The target is a two-component response regulator from the Rhizobium/Agrobacterium group.

Target sequence: MNVLVLEDDVLLAMDVEDYLIEQGHQVVGPFARIPQALAAIREGRIDGAILDLNLNGELSFPVIEALQERGIPLIVCSGYAELPELKATLAGLPLIAKPWNPQKMSMLMDEHFPALPERRAASN

Starting nanobody (VHH), numbered sequentially along the chain: QLQLVESGGGLVQAGGSLRLSCTASGSTRSMGWFRQGPGKEREFVAVILVGSGVIYYVDSVKGRFTISRDNAKNTLYLQMNSLKSEDTAVYYCAAKSRESFGELYWGKGTRVTVSS

Predicted structure:
């Protein structure tokens, strides 16, 4: 499965990349910036995405919106200090707290991402 | 067990240059440089991710430091130019192993001292 990663925290990006490779995925990214992620969504095949919500003060909603428009499943990584109004906007999206936990990530991917290799049937 | 050995540290005048090397005992995925200054916590300096080849730099070194790697030699480099006294630290190499998952492996470090 081709999984896009948007994360500007370098240790988290290394950990997410390593985890995805271990699980047998192809990693698109990790990218630290929104324009790079948007370009990858336009140009490549993305089967799922793991996104940091807050990229050094810039919110990743443009990437979330682009993925949702294409029916691409996504998981949002969020920090503890997220603003209360963002909770409503994020309602219904799979969320994982930072620093992420492999067991929780595996659960969310199993629930929301296609299984290898047949889970892609849900991502038209 | 992946082993990482740094070299190239030393004493240098402010404005000078050093090149650090880190040789890995086996194949790696992502690699990077971290540093710990006197009385400070360890911070990242520069990292190369394996997936996209994206390079991260901490803001204080952008334009002065260049990270690169030679996969054939399992070696990571850090070219440090225009050194400042605040760059004084022990520099650590870190890597993810291609032969295992989950653990970030660390070298023992090489000391860089920048005198004013």
């Amino acid at each position: 499965m081709n999984v896009l990663v948007l994360e500007d925290d370098v240790l988290l990006a290394m950990d997410v990349e390593d985890y995805l490779i271990e699980q047998g995925h192809q990693v698109v990214g990790p990218f630290a910036r929104i324009p790079q992620a948007l370009a990858a969504i336009r140009e490549g095949r993305i089967d799922g995405a793991i996104l940091d919500l807050n990229l050094n003060g810039e919110l990743s909603f443009p990437v979330i919106e682009a993925l949702q428009e294409r029916g691409i499943p996504l998981i949002v990584c969020s920090g503890y200090a997220e603003l209360p109004e963002l909770k409503a906007t994020l309602a219904g999206l799979p969320l994982i707290a930072k620093p992420w936990n492999p067991q929780k990530m595996s659960m969310l991917m199993d629930e929301h991402f296609p299984a290898l290799p047949e889970r892609r049937a849900a991502s038209n | 067990q992946l082993q990482l050995v740094e070299s190239g540290g030393g004493l240098v005048q402010a404005g000078g240059s050093l090149r650090l090397s880190c040789t890995a005992s086996g194949s790696t995925r992502s690699m990077g440089w971290f540093r710990q200054g006197p009385g400070k916590e360890r911070e990242f300096v520069a990292v190369i991710l394996v997936g996209s080849g994206v390079i991260y730099y901490v803001d204080s070194v952008k334009g002065r430091f260049t990270i690169s790697r030679d996969n054939a030699k399992n070696t990571l480099y850090l070219q440090m130019n225009s050194l400042k006294s605040e760059d004084t630290a022990v520099y650590y190499c870190a890597a993810k192993s291609r032969e295992s998952f989950g653990e970030l492996y660390w070298g023992k470090g090489t000391r860089v001292t920048v005198s004013s």

All structures and binding effects described here are computed rather than measured.

## Candidate 1: S52T

The S52T variant is predicted to bind more weakly than its parent, the best design so far, which here is the starting nanobody. Binder Ser52 rests against target Gly29 and hydrogen-bonds to its backbone. Threonine keeps the hydroxyl but adds a methyl group, which may not fit so close to the target's main chain. The variant cannot be placed reliably on the target, so its own contacts are unknown. Ser52 stays.

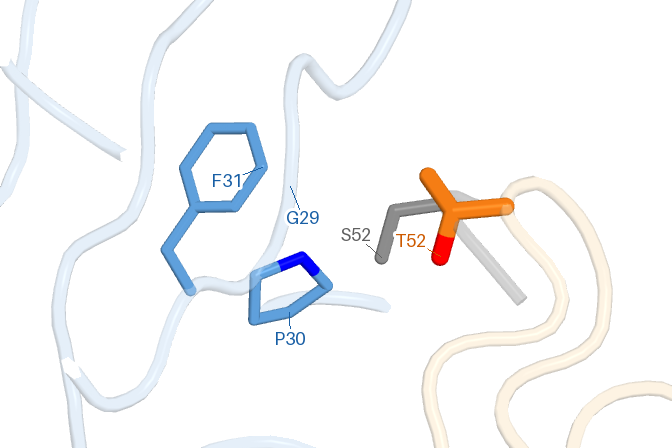
S52T overlaid on the parent's pose near target Gly29, Pro30 and Phe31, with the old side chain gray, the new one orange and target residues blue. Dashes in these pictures mark polar contacts in a single prediction; the text goes by what most predictions agree on, which may be fewer bonds.

## Candidate 2: S30V

The S30V form of the binder is predicted to grip the target far less tightly. In the parent, Ser30 lies against target Met14 and hydrogen-bonds to Glu17. Valine replaces a small polar side chain with a branched, nonpolar one, and no dependable complex emerges. Crowding, the missing hydroxyl or both could be responsible. The parent is unchanged.

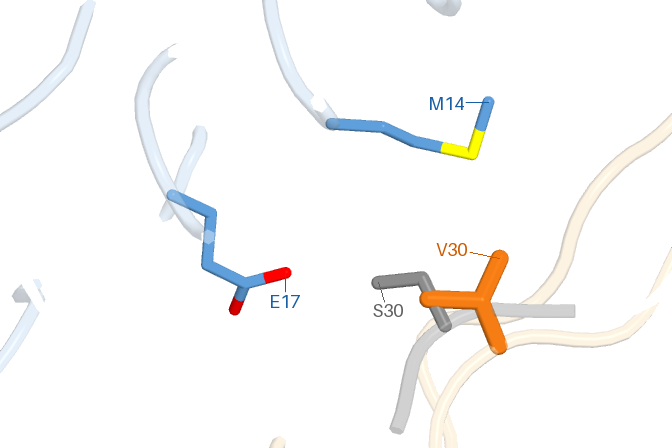
S30V beside target Met14 and Glu17.

## Candidate 3: S30I+K96V+F101L

S30I+K96V+F101L: a far worse binder, by prediction. Besides Ser30, this removes binder Lys96, which lies along target Met14 and Asp18 and forms a salt bridge with Asp15, and binder Phe101, which covers target Asp18, Ile21 and Glu22. Three aliphatic replacements probably offer little to this acidic helix, but the binding mode is unresolved and the blame cannot be divided. None is kept.

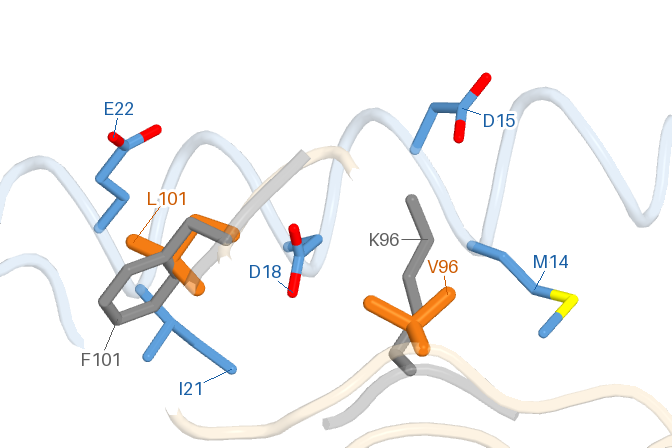
K96V and F101L overlaid on the parent's pose, with target Met14, Asp15, Asp18, Ile21 and Glu22.

## Candidate 4: R29H

R29H in the binder is expected to lower affinity for the target. The parent's Arg29 forms a salt bridge with target Asp18. Histidine is shorter and mostly uncharged at neutral pH, so it is probably a poor partner for that carboxylate, although the model is too uncertain to show where it goes. The substitution is dropped.

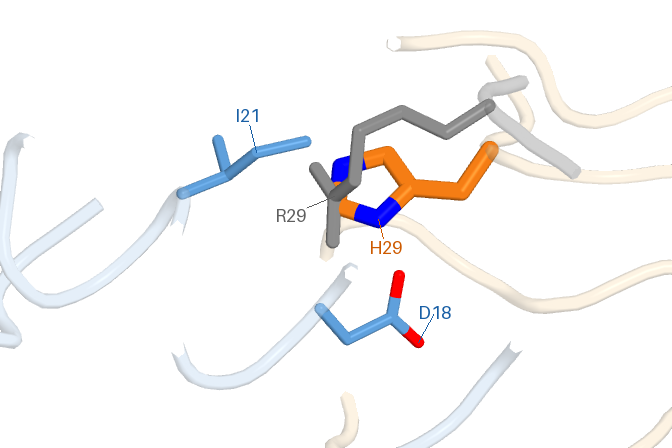
R29H near target Asp18 and Ile21.

## Candidate 5: K96R

The K96R variant's computed affinity for the target falls sharply. Arginine preserves the positive charge that binder Lys96 presents to target Asp15, yet the variant has no well-defined position on the target. Charge alone therefore seems insufficient. Lysine's slender chain may fit alongside target Met14 and Asp18 in a way that a broad guanidinium group cannot. Lys96 stays.

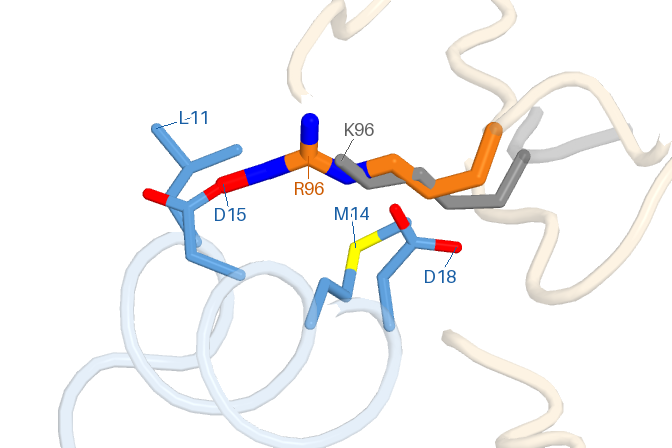
K96R with target Leu11, Met14, Asp15 and Asp18.

## Candidate 6: V54F+F101N+L104F

The V54F+F101N+L104F variant is expected to bind about as well as the parent. Binder Val54 only grazes target Pro30, whereas Phe54 leans on target Phe31. Likewise, binder Leu104 just brushes target Leu11 and Met14, whereas Phe104 presses on both and on Asp15. Binder Trp106 also reaches target Leu11.

Against these gains, binder Asn101 holds none of Phe101's contacts, binder Leu49 and Lys96 lose target Met14, and binder Tyr56 loses target Val10. Gains and losses plausibly cancel, and the parent is retained.

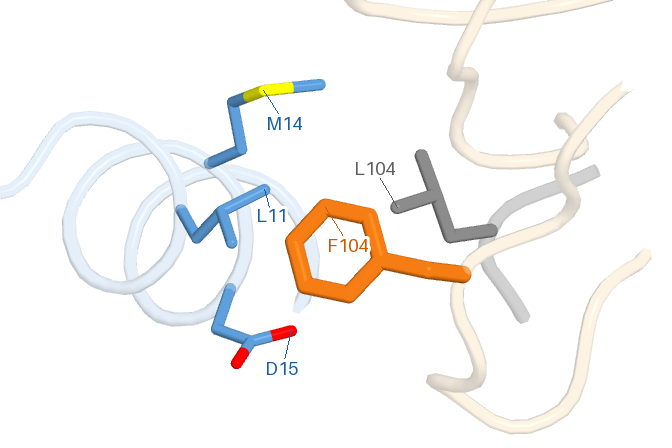
L104F beside target Leu11, Met14 and Asp15.

## Candidate 7: V47W

The V47W form is predicted to hold the target much less tightly. Binder Val47, on the framework face of the nanobody, meets the nonpolar side chains of target Val10 and Met14. Tryptophan is also hydrophobic, but its double ring is probably too large for this space. There is no trustworthy model of the variant complex to confirm a clash. Val47 stays.

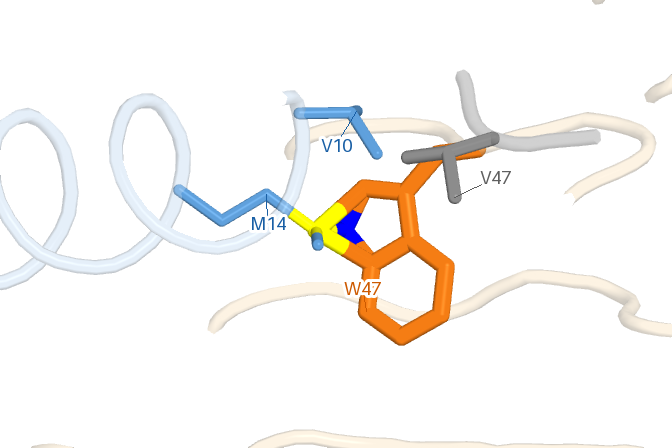
V47W with target Val10 and Met14.

## Candidate 8: V50P+K96H+F101E

V50P+K96H+F101E: a much worse predicted binder. Its placement is uncertain, and each substitution has a possible cost. Binder Val50 hydrogen-bonds through its backbone to target Glu17, and proline has no backbone NH to donate. Binder His96 is unlikely to keep the salt bridge with target Asp15, and Glu101 would bring negative charge toward target Asp18 and Glu22. These effects cannot be separated, and all three substitutions are dropped.

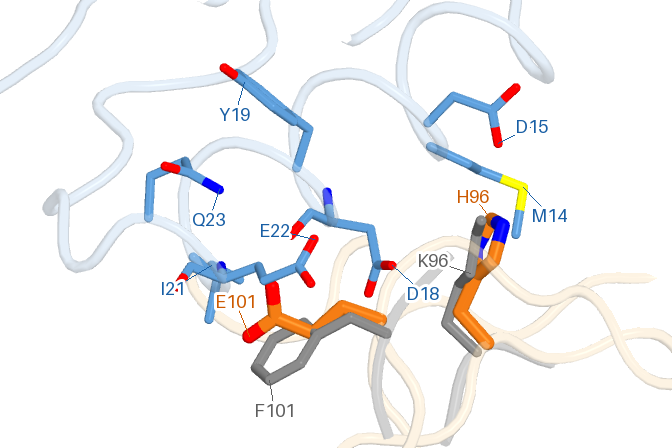
K96H and F101E overlaid on the parent's pose, near target Met14, Asp15, Asp18 and Glu22.

## Candidate 9: K96N

K96N is expected to reduce the binder's affinity for the target. Asparagine is short and neutral, so it would likely give up both the salt bridge with target Asp15 and some of lysine's contact with Met14 and Asp18. The new contacts cannot be read with confidence. Taken with K96R, this suggests that binder position 96 depends on both charge and shape, and lysine remains.

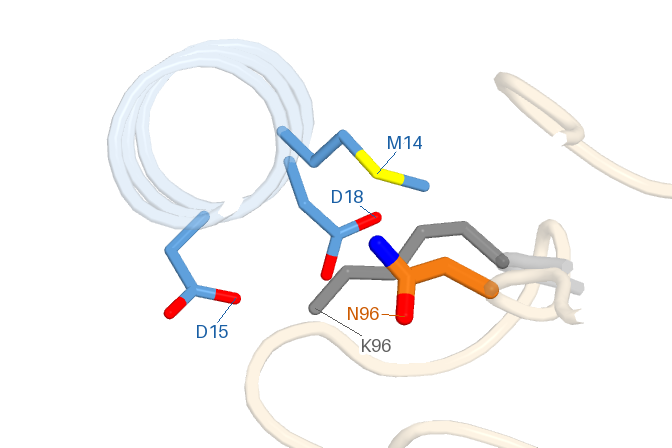
K96N overlaid on the parent's pose, with target Met14, Asp15 and Asp18.

## Candidate 10: G51K+S52Q+G102H

The predicted affinity of the G51K+S52Q+G102H variant decreases greatly. Binder Gly51 and Gly102 make backbone hydrogen bonds to target Glu17 and Asp18, respectively, while binder Ser52 sits against target Gly29. Such close approaches often require small residues, and larger ones may push the chains apart. With three changes and no settled structure, no single cause can be named. The parent stands.

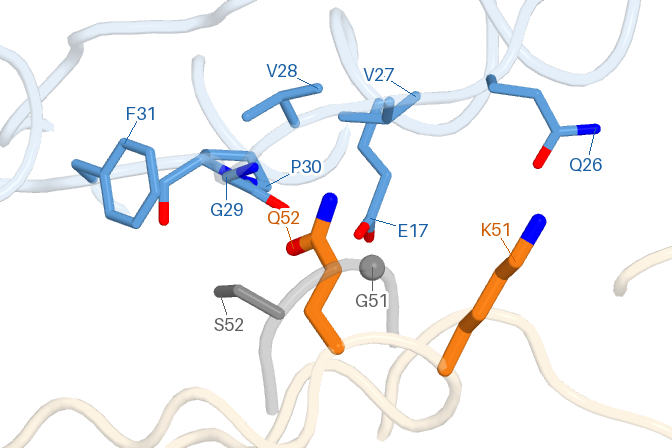
G51K and S52Q overlaid on the parent's pose, near target Glu17 and the stretch from Gln26 to Phe31.

## Candidate 11: T28A+V50F+K96R

The T28A+V50F+K96R variant is predicted to show far weaker binding than the parent. Binder Thr28 has no lasting contact with the target, Val50 bonds through its backbone to target Glu17, and Lys96 pairs with target Asp15. The variant's own contacts are unresolved. K96R alone is already very damaging and could account for the result, so this says little about the other two substitutions. None is carried forward.

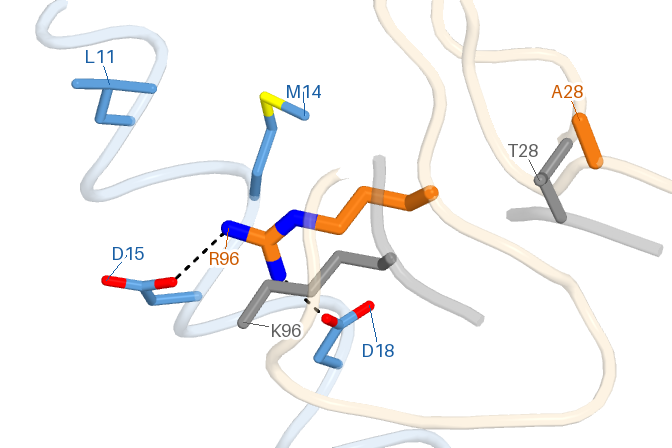
T28A and K96R, shown with target Leu11, Met14, Asp15 and Asp18.

## Candidate 12: V47I

The V47I form is modelled as gripping the target less tightly. Isoleucine adds just one carbon where binder Val47 meets target Val10 and Met14, yet the complex again becomes uncertain. The penalty is smaller than for tryptophan, as one would expect if the site has little spare room. Valine is retained.

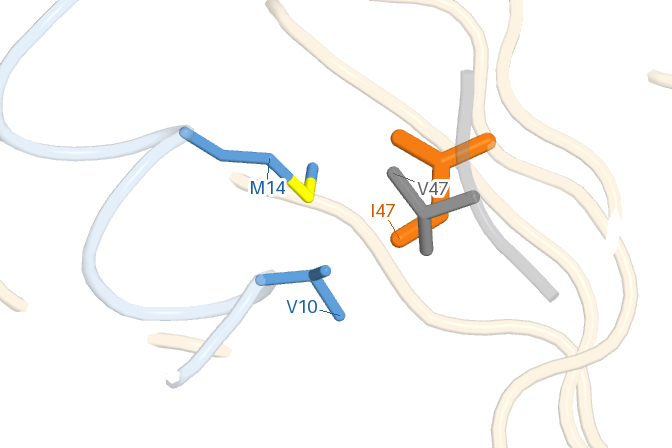
V47I with target Val10 and Met14.

## Candidate 13: R29K+Y56L+F101R

R29K+Y56L+F101R: a better binder, by prediction. Binder Lys29 keeps the salt bridge with target Asp18 and adds contact with Ile21. Binder Arg101 gives up phenylalanine's contacts with target Asp18 and Ile21, but stays against Glu22 and forms a salt bridge with it. Binder Leu56 retains target Ala32 while losing tyrosine's contact with Val10 and its hydrogen bond to the Glu7 backbone.

The hydrogen bond from binder Ser30 to target Glu17 also disappears, so it seems dispensable, which hints that bulk is the larger problem in S30V. The new contacts may outweigh the losses, but no single substitution can be credited. All three pass into the new parent.

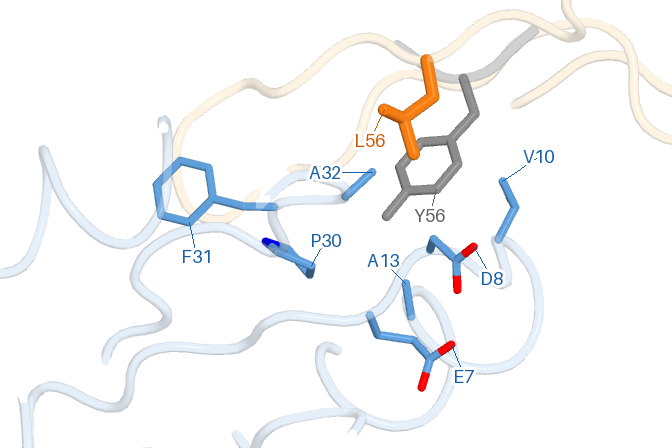
Y56L near target Glu7, Val10 and Ala32.

## Candidate 14: R101Y

R101Y in the binder is expected to raise affinity further. The salt bridge with target Glu22 is lost, but the tyrosine spreads across target Asp18, Tyr19 and Glu22, and binder Lys29 gains packing against target Asp18. Broad contact with this helix appears to be worth more than the ion pair, perhaps because charged groups must shed water in order to pair. Tyr101 joins the parent.

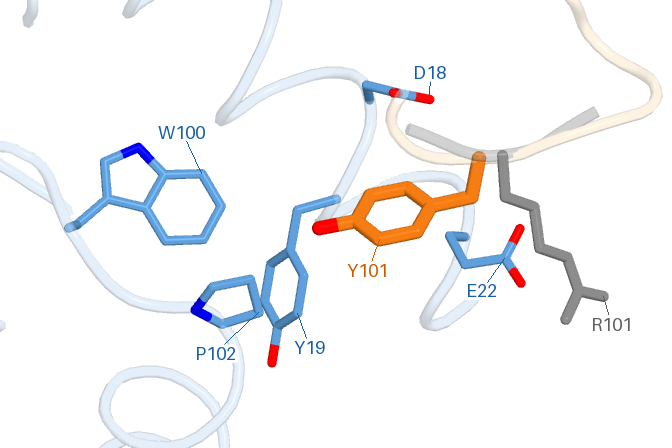
R101Y with target Asp18, Tyr19, Glu22, Trp100 and Pro102.

## Candidate 15: L56F

The L56F variant's computed affinity is roughly maintained. Binder Leu56 touches only target Ala32, whereas Phe56 also reaches Asp8, Val10 and Ala13. Elsewhere, binder Leu49 picks up target Glu17 and binder Ser52 picks up target Phe31. The contacts do not explain why these additions bring no clear benefit. The parent keeps Leu56.

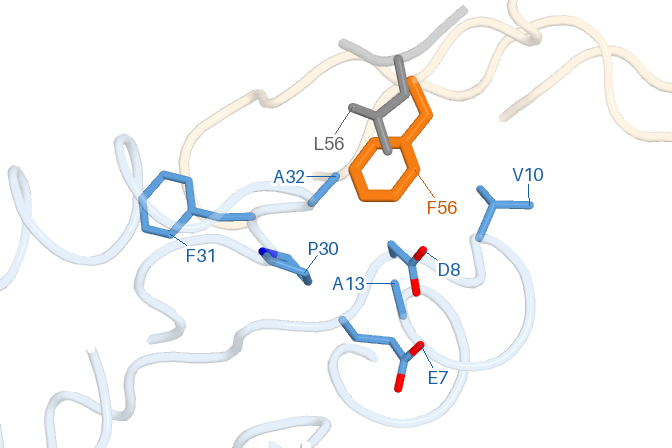
L56F near target Asp8, Val10, Ala13 and Ala32.

## Candidate 16: L49F

The L49F variant is expected to bind more strongly than the parent. Binder Leu49 touches Met14 on the target's helix and Pro30 on a neighboring target loop. Phenylalanine keeps both and adds target Ala13 and Glu17, probably filling the space between helix and loop more completely.

Nearby, binder Ser52 loses a backbone-to-backbone hydrogen bond with target Gly29 but gains a bond to the backbone of target Val27. Binder Leu104 also settles against target Met14. This variant becomes the parent.

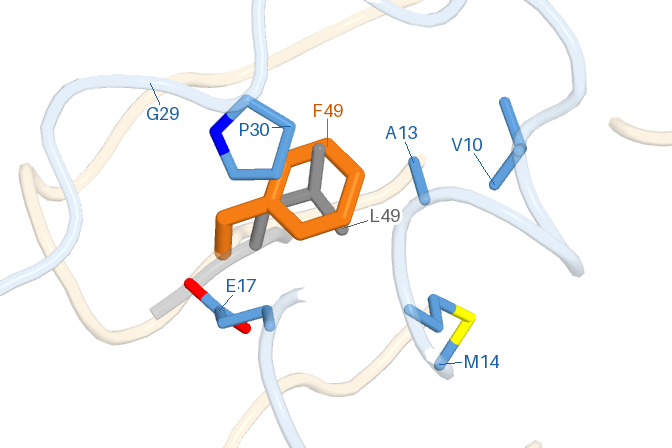
L49F among target Ala13, Met14, Glu17 and Pro30.

## Candidate 17: F49L+V54Y+Y101F

The F49L+V54Y+Y101F form is predicted to grip the target far less tightly. Binder Leu49 retains target Glu17 and Pro30 but loses Ala13 and Met14. Binder Tyr54 keeps valine's contact with target Phe31, loses Gly29 and hydrogen-bonds to Gln36. Binder Phe101 holds the same partners as tyrosine, plus target Pro102. In addition, binder Lys29 leaves target Ile21, and binder Ser52 loses its bond to target Val27.

Reversing the favorable L49F probably contributes, but the shares of the other two substitutions are unknown. The parent is unchanged.

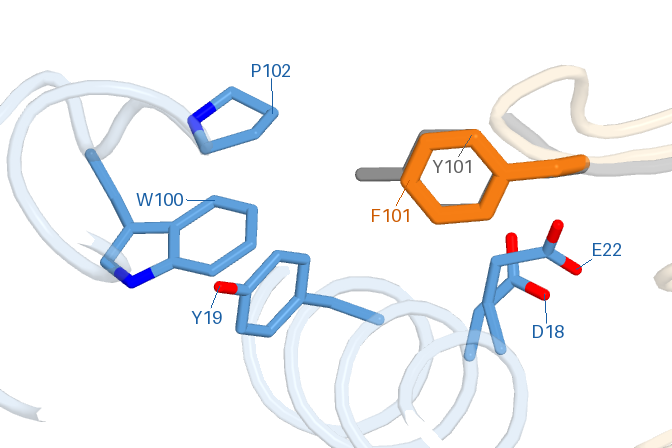
Y101F with target Asp18, Tyr19, Glu22, Trp100 and Pro102.

## Candidate 18: V50N

V50N: a worse predicted binder. In this parent, Val50 both rests on target Glu17 and bonds to it through the backbone, and asparagine preserves only the bond. Binder Lys29 also loses its salt bridge with target Asp18 and its packing against Asp18 and Ile21.

New interactions do appear: a backbone hydrogen bond from binder Ser52 to target Glu17, a salt bridge from binder Asp59 to target Arg33, and contact between binder Leu104 and target Leu11. They apparently fail to offset the losses along the helix, and Val50 stays.

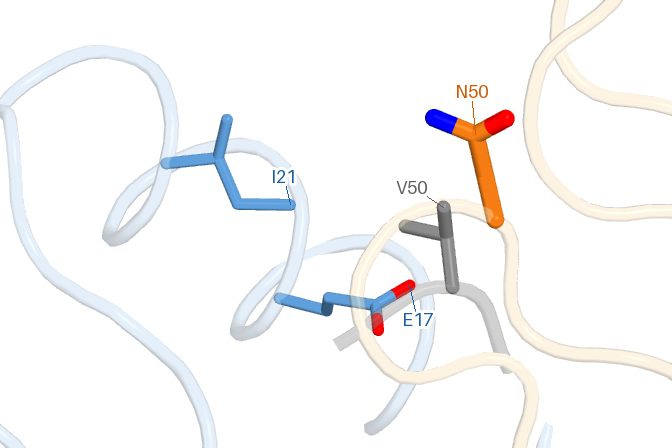
V50N near target Glu17 and Ile21.

## The resulting design

The best design overall is candidate 16, which carries R29K+L49F+Y56L+F101Y relative to the start. It is predicted to bind far better than the starting nanobody, and its interface is modelled with confidence.

Final sequence: QLQLVESGGGLVQAGGSLRLSCTASGSTKSMGWFRQGPGKEREFVAVIFVGSGVILYVDSVKGRFTISRDNAKNTLYLQMNSLKSEDTAVYYCAAKSRESYGELYWGKGTRVTVSS

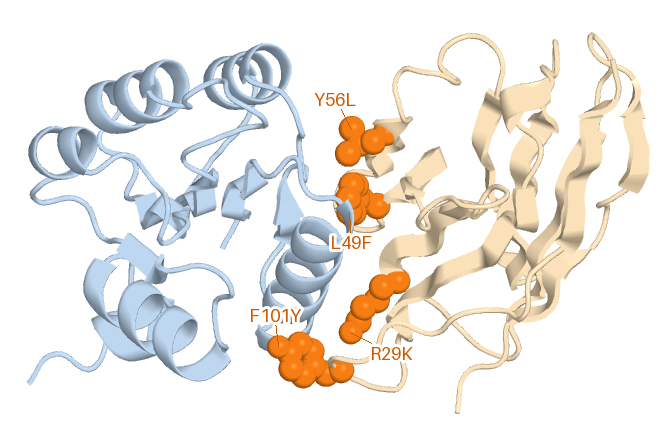
The whole final complex, with the target pale blue, the binder pale orange and the side chains that differ from the start as orange spheres.

## What this target wants from a binder

The predictions favor a binder that matches both the acidic and the nonpolar parts of one target helix. On the acidic part, binder Lys96 pairs with target Asp15 and Asp18, and every variant that replaces it fares worse, even with arginine. Binder position 29 suits a long, positive side chain directed at target Asp18. At binder position 101, tyrosine lying across target Asp18, Tyr19 and Glu22 is preferred to arginine.

On the nonpolar part, binder Phe34, Phe44, Val47 and Leu104 cover target Val10, Leu11 and Met14. The favored size depends on the site: binder position 47 does best with valine, position 49 benefits from phenylalanine between helix and loop, and position 56 accepts leucine or phenylalanine about equally.

Where the chains approach closely, the predictions favor keeping the binder's small Ser30, Gly51, Ser52 and Gly102, along with Val50. Positions 50, 51 and 102 offer their backbones to target Glu17 and Asp18, while Ser52 bonds to the target's backbone at Val27 and Gly29. The changes to avoid are added bulk at the small residues or at Val47, asparagine in place of Val50, and loss of the positive charges facing the target's aspartates.